The target is a PAS fold-3 domain-containing protein from Alishewanella.

Target sequence: MLEKYSQLTPGAFFILERDKVGDYRLPSASESIYRITGYSAKTLKRKPHLFFVNVHPDDILQLQQQIQLSGRELQQLYVKCRFLHAAGHWVWLSIKAAPQYLNSGVRWCGFTYVVNPQA

Starting nanobody, numbered sequentially along the chain: EVQLLESGGGLVQPGGSLRLSCAASGRTGNLAIMAWFRQAPGKERELVSEIFLNGFTRYADSVKGRFTISRDNSKNTLYLQMNSLKPEDTAVYYCNAFSVEGVDGYDYWGQGTLVTVSS

Structure prediction before any mutation:
């Protein structure tokens, strides 16, 4: 029942990790991430930087700053950014995630979904 | 279905320069990432540098400031300018391309070109 309703949501669950030298990994994401971004969970796991390079140039610094603050202060991440879908069009993403410390770095467990453009 | 051909390797003295080239042929329309890897004798293969279709680049710490990656998308050719070469740069250098085709991602590898930096 809950899993069925989760499949009907327009968003995707993900795990993001950042090691102590600052490299990102995306070890897990819902398969719905493909519809949202145009990149499959398997592709993003193999090449996680494909996500970050497709964030709009005007949004990437704010996104990076919010992730850094979230990991440093263990504060929930909440950010909206524009993402260049693999099909060539922009989508607005809302990204919410909770950080936790690991011995190897920081892990975020989160959810992302497409939103209407801000005004 | 993508073929990669490296050239430009050779023997050079410490402090010297070399420029590696990698020509891509075949179905090259979806090469999201091109990269240089290297493998020294007795060591594991390591990423040297990568460049994304949008021009974003990443470098291993050991080569930052000395190596420059670039790609000419009209010629489907990847370059690595290597300056201030050191004996520890001695390795076989491999061209790599990552193609995103729908839900699938494919890695393609060249045969490698030997760079020897000898004092």
């Amino acid at each position: 029942m809950l899993e069925k309703y989760s499949q009907l949501t327009p968003g995707a669950f993900f795990i993001l990790e950042r090691d102590k030298v600052g490299d990102y990994r995306l070890p897990s994401a819902s398969e719905s991430i493909y519809r949202i971004t145009g990149y499959s969970a398997k592709t993003l796991k193999r090449k996680p930087h494909l996500f970050f390079v497709n964030v709009h140039p005007d949004d990437i610094l704010q996104l990076q700053q919010q992730i850094q603050l979230s990991g440093r202060e263990l504060q929930q991440l909440y950010v909206k950014c524009r993402f260049l879908h693999a099909a060539g069009h922009w989508v607005w993403l809302s990204i919410k995630a909770a950080p936790q410390y690991l011995n190897s770095g920081v892990r975020w467990c989160g959810f992302t979904y497409v939103v209407n453009p801000q005004a | 279905e993508v073929q990669l051909l490296e050239s430009g390797g050779g023997l050079v003295q410490p402090g010297g320069s070399l420029r590696l080239s990698c020509a891509a042929s075949g179905r090259t329309g979806n090469l999201a990432i091109m990269a240089w890897f290297r493998q020294a004798p007795g060591k594991e293969r390591e990423l040297v540098s990568e460049i994304f279709l949008n021009g974003f680049t990443r470098y291993a710490d050991s080569v930052k400031g000395r190596f420059t990656i670039s790609r000419d998308n009209s010629k489907n050719t990847l370059y690595l300018q290597m300056n201030s070469l050191k004996p520890e740069d001695t390795a076989v250098y491999y061209c790599n391309a990552f193609s995103v085709e729908g839900v699938d991602g494919y890695d393609y590898w060249g045969q490698g070109t030997l760079v020897t930096v000898s004092s």

All structures and outcomes here come from a prediction model, not from measurements.

The first design changes binder phenylalanine 52 to leucine, arginine 58 to lysine and aspartate 107 to glutamate, and is predicted to bind far worse. Originally, Phe52 in CDR2 rests against target His49, Leu50 and Val53, Arg58 lies against that same histidine, and Asp107 in CDR3 forms salt bridges with target Arg46 and Lys47. The model cannot place the mutant reliably, so these conservative-looking mutations cannot be judged separately. The starting sequence remains the working design.

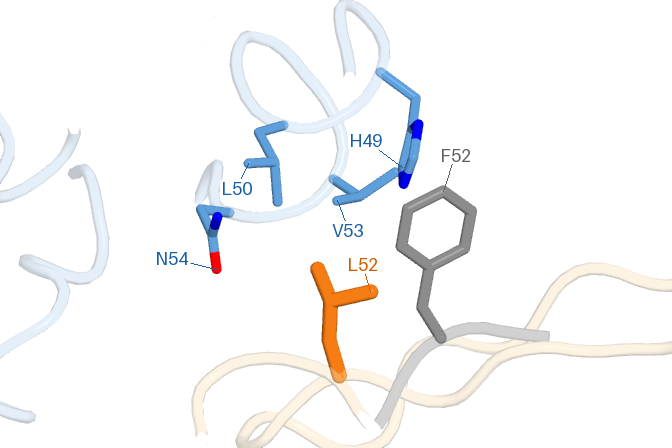
Phenylalanine 52 to leucine, with the old side chain gray, the new one orange, and target His49, Leu50, Val53 and Asn54 blue. These views use one predicted model apiece and draw its polar contacts as dashes; only those that persist from model to model count as bonds in the text.

Combining isoleucine 33 to leucine, phenylalanine 52 to leucine and tyrosine 106 to tryptophan is computed to be strongly unfavorable. The binder shifts: Leu52 leaves target His49 and Leu50 to lie against Val53, Asn54 and Leu84, while Leu33 in CDR1 only grazes target Lys47 and Leu50, where isoleucine sat snugly. Trp106 finds no lasting partner. New contacts, including a hydrogen bond from binder Glu50 to target His49, apparently fail to replace those lost across CDR2.

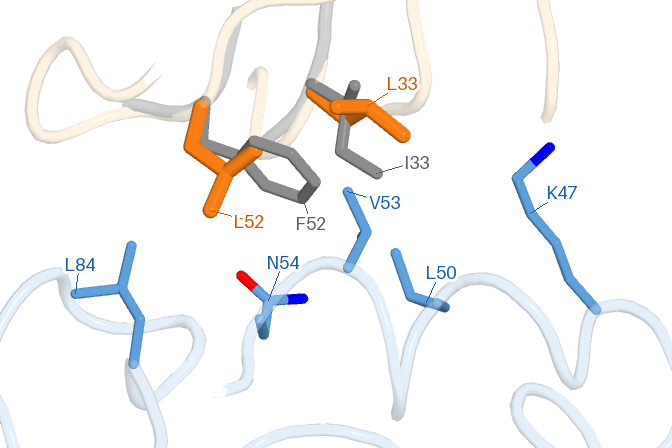
Phenylalanine 52 to leucine and isoleucine 33 to leucine near target Lys47, Leu50, Val53 and Leu84, with the old binder overlaid on the new pose.

Changing phenylalanine 52 to methionine alone makes binding far less likely, by the model. No reliable pose remains. Methionine is hydrophobic but flexible, which suggests that the target's His49, Leu50 and Val53 patch needs the broad, rigid face of a ring.

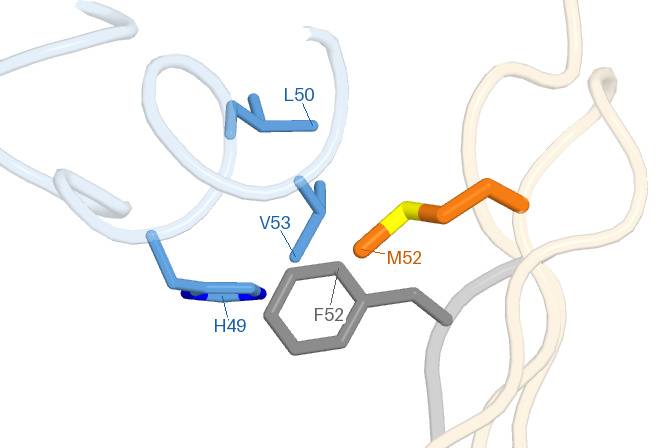
Phenylalanine 52 to methionine beside target His49, Leu50 and Val53.

Isoleucine 33 to leucine with valine 103 to leucine is predicted to be very damaging. Val103 in CDR3 normally nestles against target Tyr34 while its backbone hydrogen-bonds to target Ser40. Both mutations move a side-chain branch outward and could spoil the fit, but without a dependable pose the cause stays open.

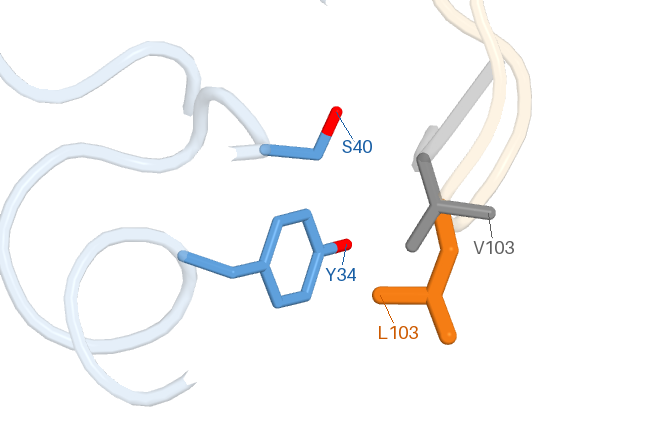
Valine 103 to leucine beside target Tyr34 and Ser40.

The next design, with isoleucine 33 to leucine, phenylalanine 56 to alanine and tyrosine 106 to isoleucine, is predicted to be tolerated, with no clear gain. Leu33 keeps target Leu50, Ala56 retains little of the old ring's contact with target Val53, and position 106 loses a marginal touch on target Arg46. Binder Phe98 and Gly105 also let go of that arginine, but Asp104 gains contacts with target Ser40, Lys42 and Thr43, perhaps compensating. Leucine can thus be accommodated at 33 in this setting, though none of these mutations is kept.

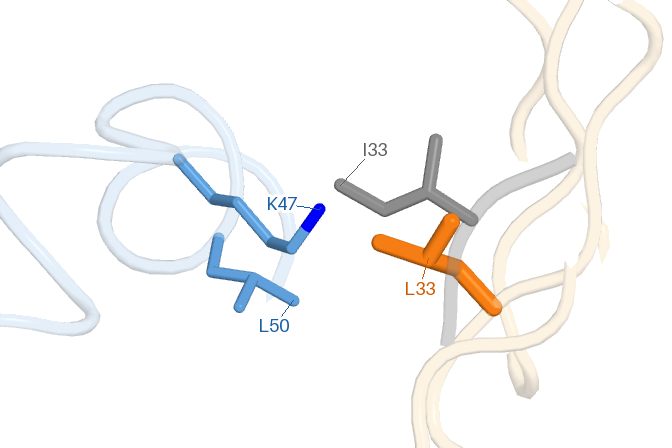
Isoleucine 33 to leucine beside target Lys47 and Leu50.

With phenylalanine 98 to tyrosine, the nanobody is predicted to bind worse. This CDR3 ring originally lies across target Thr43, Arg46 and Lys47. Tyrosine adds a hydrogen bond to the threonine but loses the arginine, so the new bond may not repay the disturbed packing.

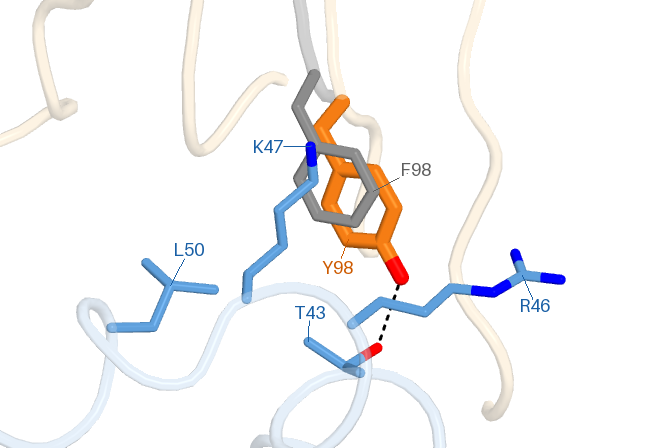
Phenylalanine 98 to tyrosine among target Thr43, Arg46, Lys47 and Leu50.

Alanine 32 to isoleucine plus isoleucine 33 to lysine is computed to be highly unfavorable. Ala32 only brushes target Leu50, whereas Ile33 sits against both Leu50 and Lys47. Putting a positive charge beside that target lysine is a plausible problem, although the mutant has no trustworthy pose and the bulk at 32 may also matter.

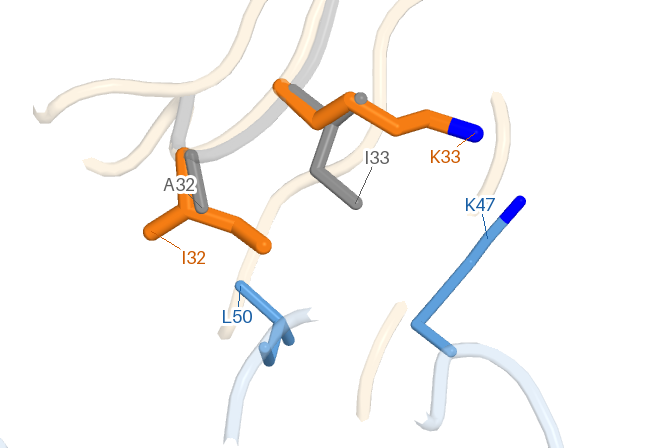
Alanine 32 to isoleucine and isoleucine 33 to lysine, overlaid on the earlier pose near target Lys47 and Leu50.

Mutating phenylalanine 98 to methionine gives a design predicted to bind much worse. The model no longer settles on a complex. Together with the tyrosine result, this suggests that target Thr43 and the aliphatic stems of Arg46 and Lys47 prefer a flat, wholly nonpolar ring.

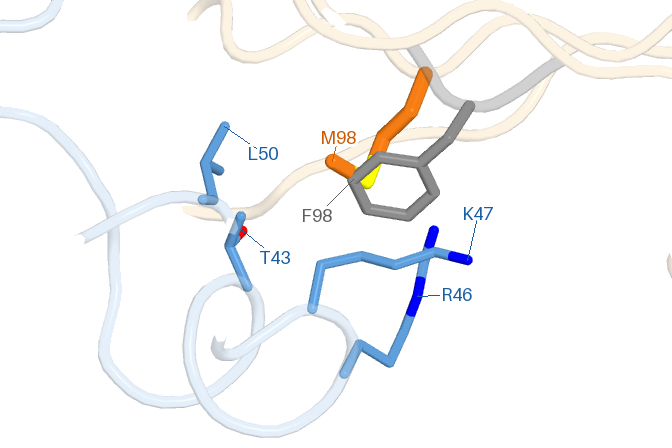
Phenylalanine 98 to methionine among target Thr43, Arg46, Lys47 and Leu50.

Glycine 102 to arginine together with aspartate 107 to proline is predicted to be severely damaging. Proline removes the charge that paired with target Arg46 and Lys47 and restricts the backbone, while arginine adds bulk where glycine skimmed target Tyr34 and Gly38. Either could explain why no convincing pose emerges.

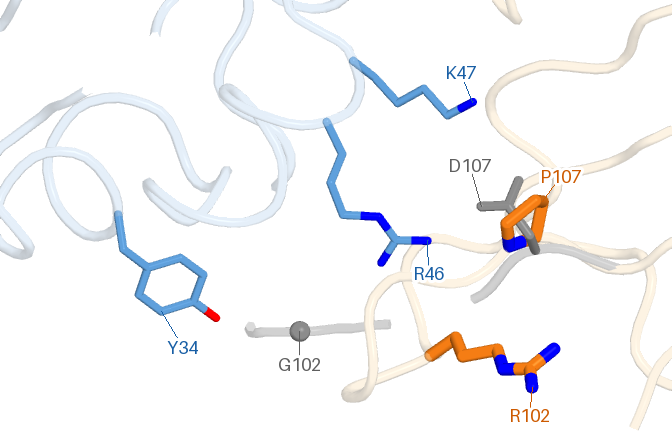
Glycine 102 to arginine and aspartate 107 to proline, overlaid on the earlier pose near target Tyr34, Arg46 and Lys47.

A design carrying phenylalanine 98 to tyrosine, glycine 102 to aspartate and glycine 105 to leucine is far less likely to bind, by the model. Its placement is uncertain. Tyr98 is already unfavorable alone, and replacing both glycines may also strain CDR3, where the Gly105 backbone hydrogen-bonds to target Arg46.

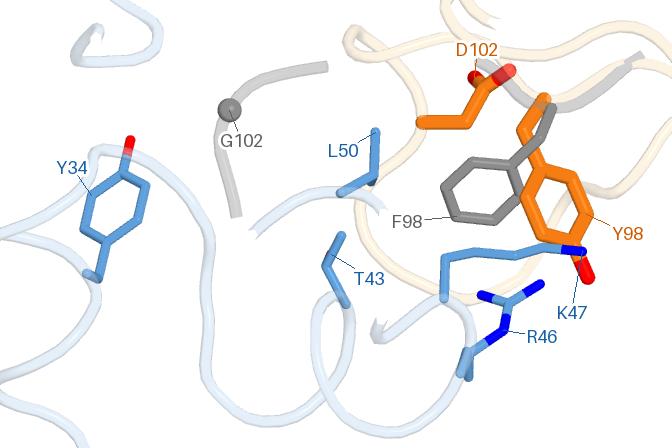
Phenylalanine 98 to tyrosine and glycine 102 to aspartate, overlaid on the earlier pose near target Tyr34, Thr43, Arg46 and Lys47.

Glycine 105 to serine is computed to be favorable. Serine preserves the backbone hydrogen bond to target Arg46, rests against Thr43, and adds side-chain hydrogen bonds to both. A small hydroxyl seems well suited to this polar spot, even though binder Asp107 loses its salt bridge to target Lys47. This becomes the working design.

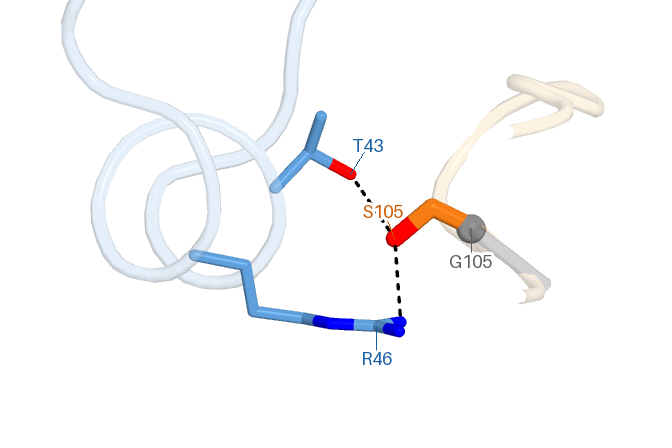
Glycine 105 to serine beside target Thr43 and Arg46.

Adding alanine 32 to glutamate and asparagine 54 to glutamine is predicted to be advantageous. Glu32 reaches target Tyr39, lying against it and forming a hydrogen bond. Binder Gln54 trades a hydrogen bond to the target's Val53 backbone for packing against that valine and a hydrogen bond to target Asn54. Binder Val100 also picks up target Thr43. Longer reach may help at either position, and both mutations join the working design.

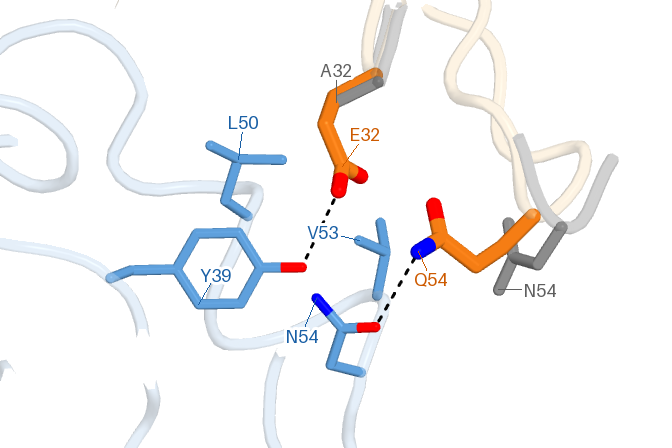
Alanine 32 to glutamate and asparagine 54 to glutamine with target Tyr39, Leu50, Val53 and Asn54.

Swapping valine 103 to threonine is computed to be about neutral. The similarly shaped threonine keeps both the contact with target Tyr34 and the backbone hydrogen bond to Ser40, suggesting that shape matters more here than strict hydrophobicity. The working design retains valine.

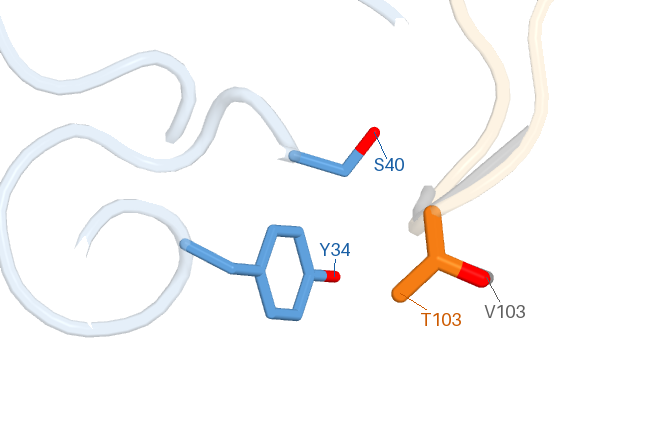
Valine 103 to threonine beside target Tyr34 and Ser40.

With leucine 31 to isoleucine, phenylalanine 52 to tyrosine and arginine 58 to lysine, the nanobody is predicted to bind better. Position 31 has no persistent target contact either way, and Tyr52 covers target His49, Leu50 and Val53 as phenylalanine did. Arg58, which by now has a salt bridge to target Asp23 as well as its His49 contact, gives way to a lysine that hardly reaches the aspartate. These contacts do not explain the gain. All three mutations are carried forward.

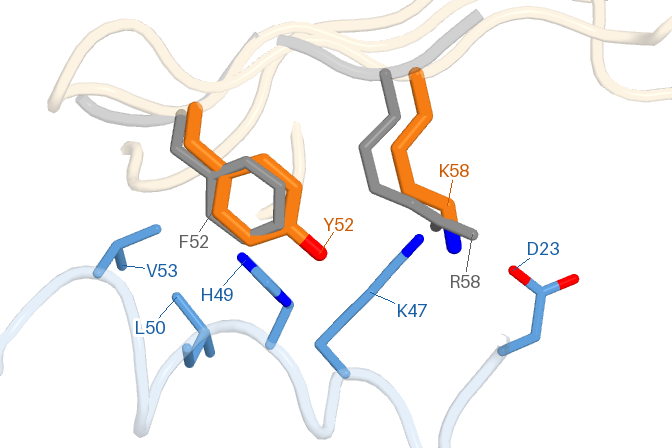
Phenylalanine 52 to tyrosine and arginine 58 to lysine near target Asp23, His49, Leu50 and Val53.

Tyrosine 52 to histidine makes binding less likely, by the model. Histidine keeps target His49 and Val53 but loses Leu50, and the salt bridge between binder Glu50 and target Lys47 disappears. The smaller, more polar ring probably covers this patch less well, so Tyr52 stays.

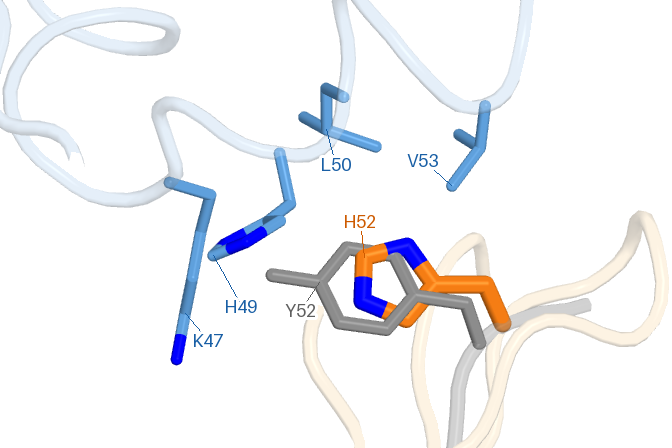
Tyrosine 52 to histidine near target Lys47, His49, Leu50 and Val53.

Pairing phenylalanine 56 to isoleucine with tyrosine 106 to lysine is computed to be unfavorable. In the working design Phe56 spans target His49 and Val53, but isoleucine reaches only the valine. Lys106 grazes target Arg46 as tyrosine did, now bringing like charges close. Either effect could contribute, and neither mutation is kept.

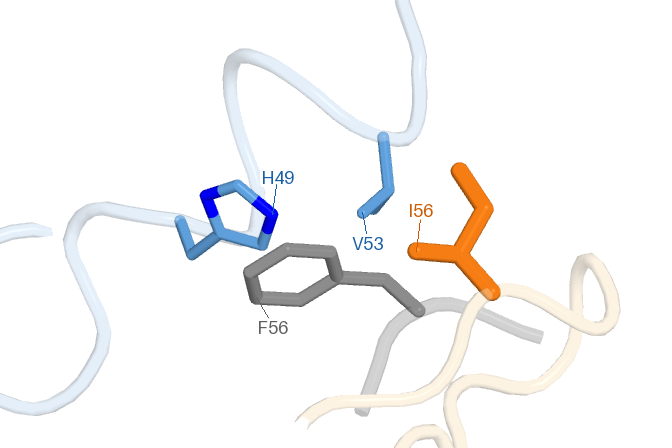
Phenylalanine 56 to isoleucine beside target His49 and Val53.

The best design overall carries Ile31, Glu32, Tyr52, Gln54, Lys58 and Ser105. It is predicted to bind far better than the start, with a confidently modelled interface.

Final sequence: EVQLLESGGGLVQPGGSLRLSCAASGRTGNIEIMAWFRQAPGKERELVSEIYLQGFTKYADSVKGRFTISRDNSKNTLYLQMNSLKPEDTAVYYCNAFSVEGVDSYDYWGQGTLVTVSS

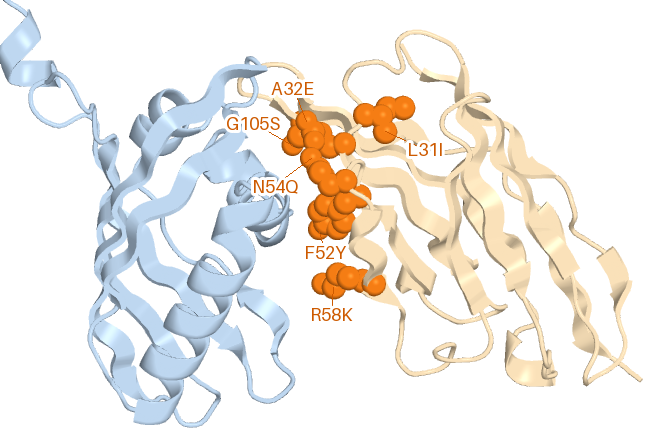
The final complex, with the target pale blue, the binder pale orange and the side chains that differ from the start as orange spheres.

Against this target, the predictions favor aromatic cover over the helical His49, Leu50 and Val53 patch: tyrosine or phenylalanine at binder position 52, supported by Phe56 and an aliphatic residue at 33. Around target Thr43, Arg46 and Lys47, they favor phenylalanine at 98 and a small hydrogen-bonding serine at 105, with binder Glu50 and Asp107 supplying complementary charge. Glu32 and Gln54, favorable as a pair, offer hydrogen bonds to target Tyr39 and Asn54. Compact branched residues complete the site, with Val100 against target Tyr39 and Thr43, and valine or threonine at 103 against target Tyr34.

The predictions argue against methionine or histidine at 52, and against methionine or tyrosine at 98. Leucine at 52, 103 or 105, lysine at 33, charged residues at 102 and replacements for Asp107 also look risky, though that evidence comes only from designs with several mutations.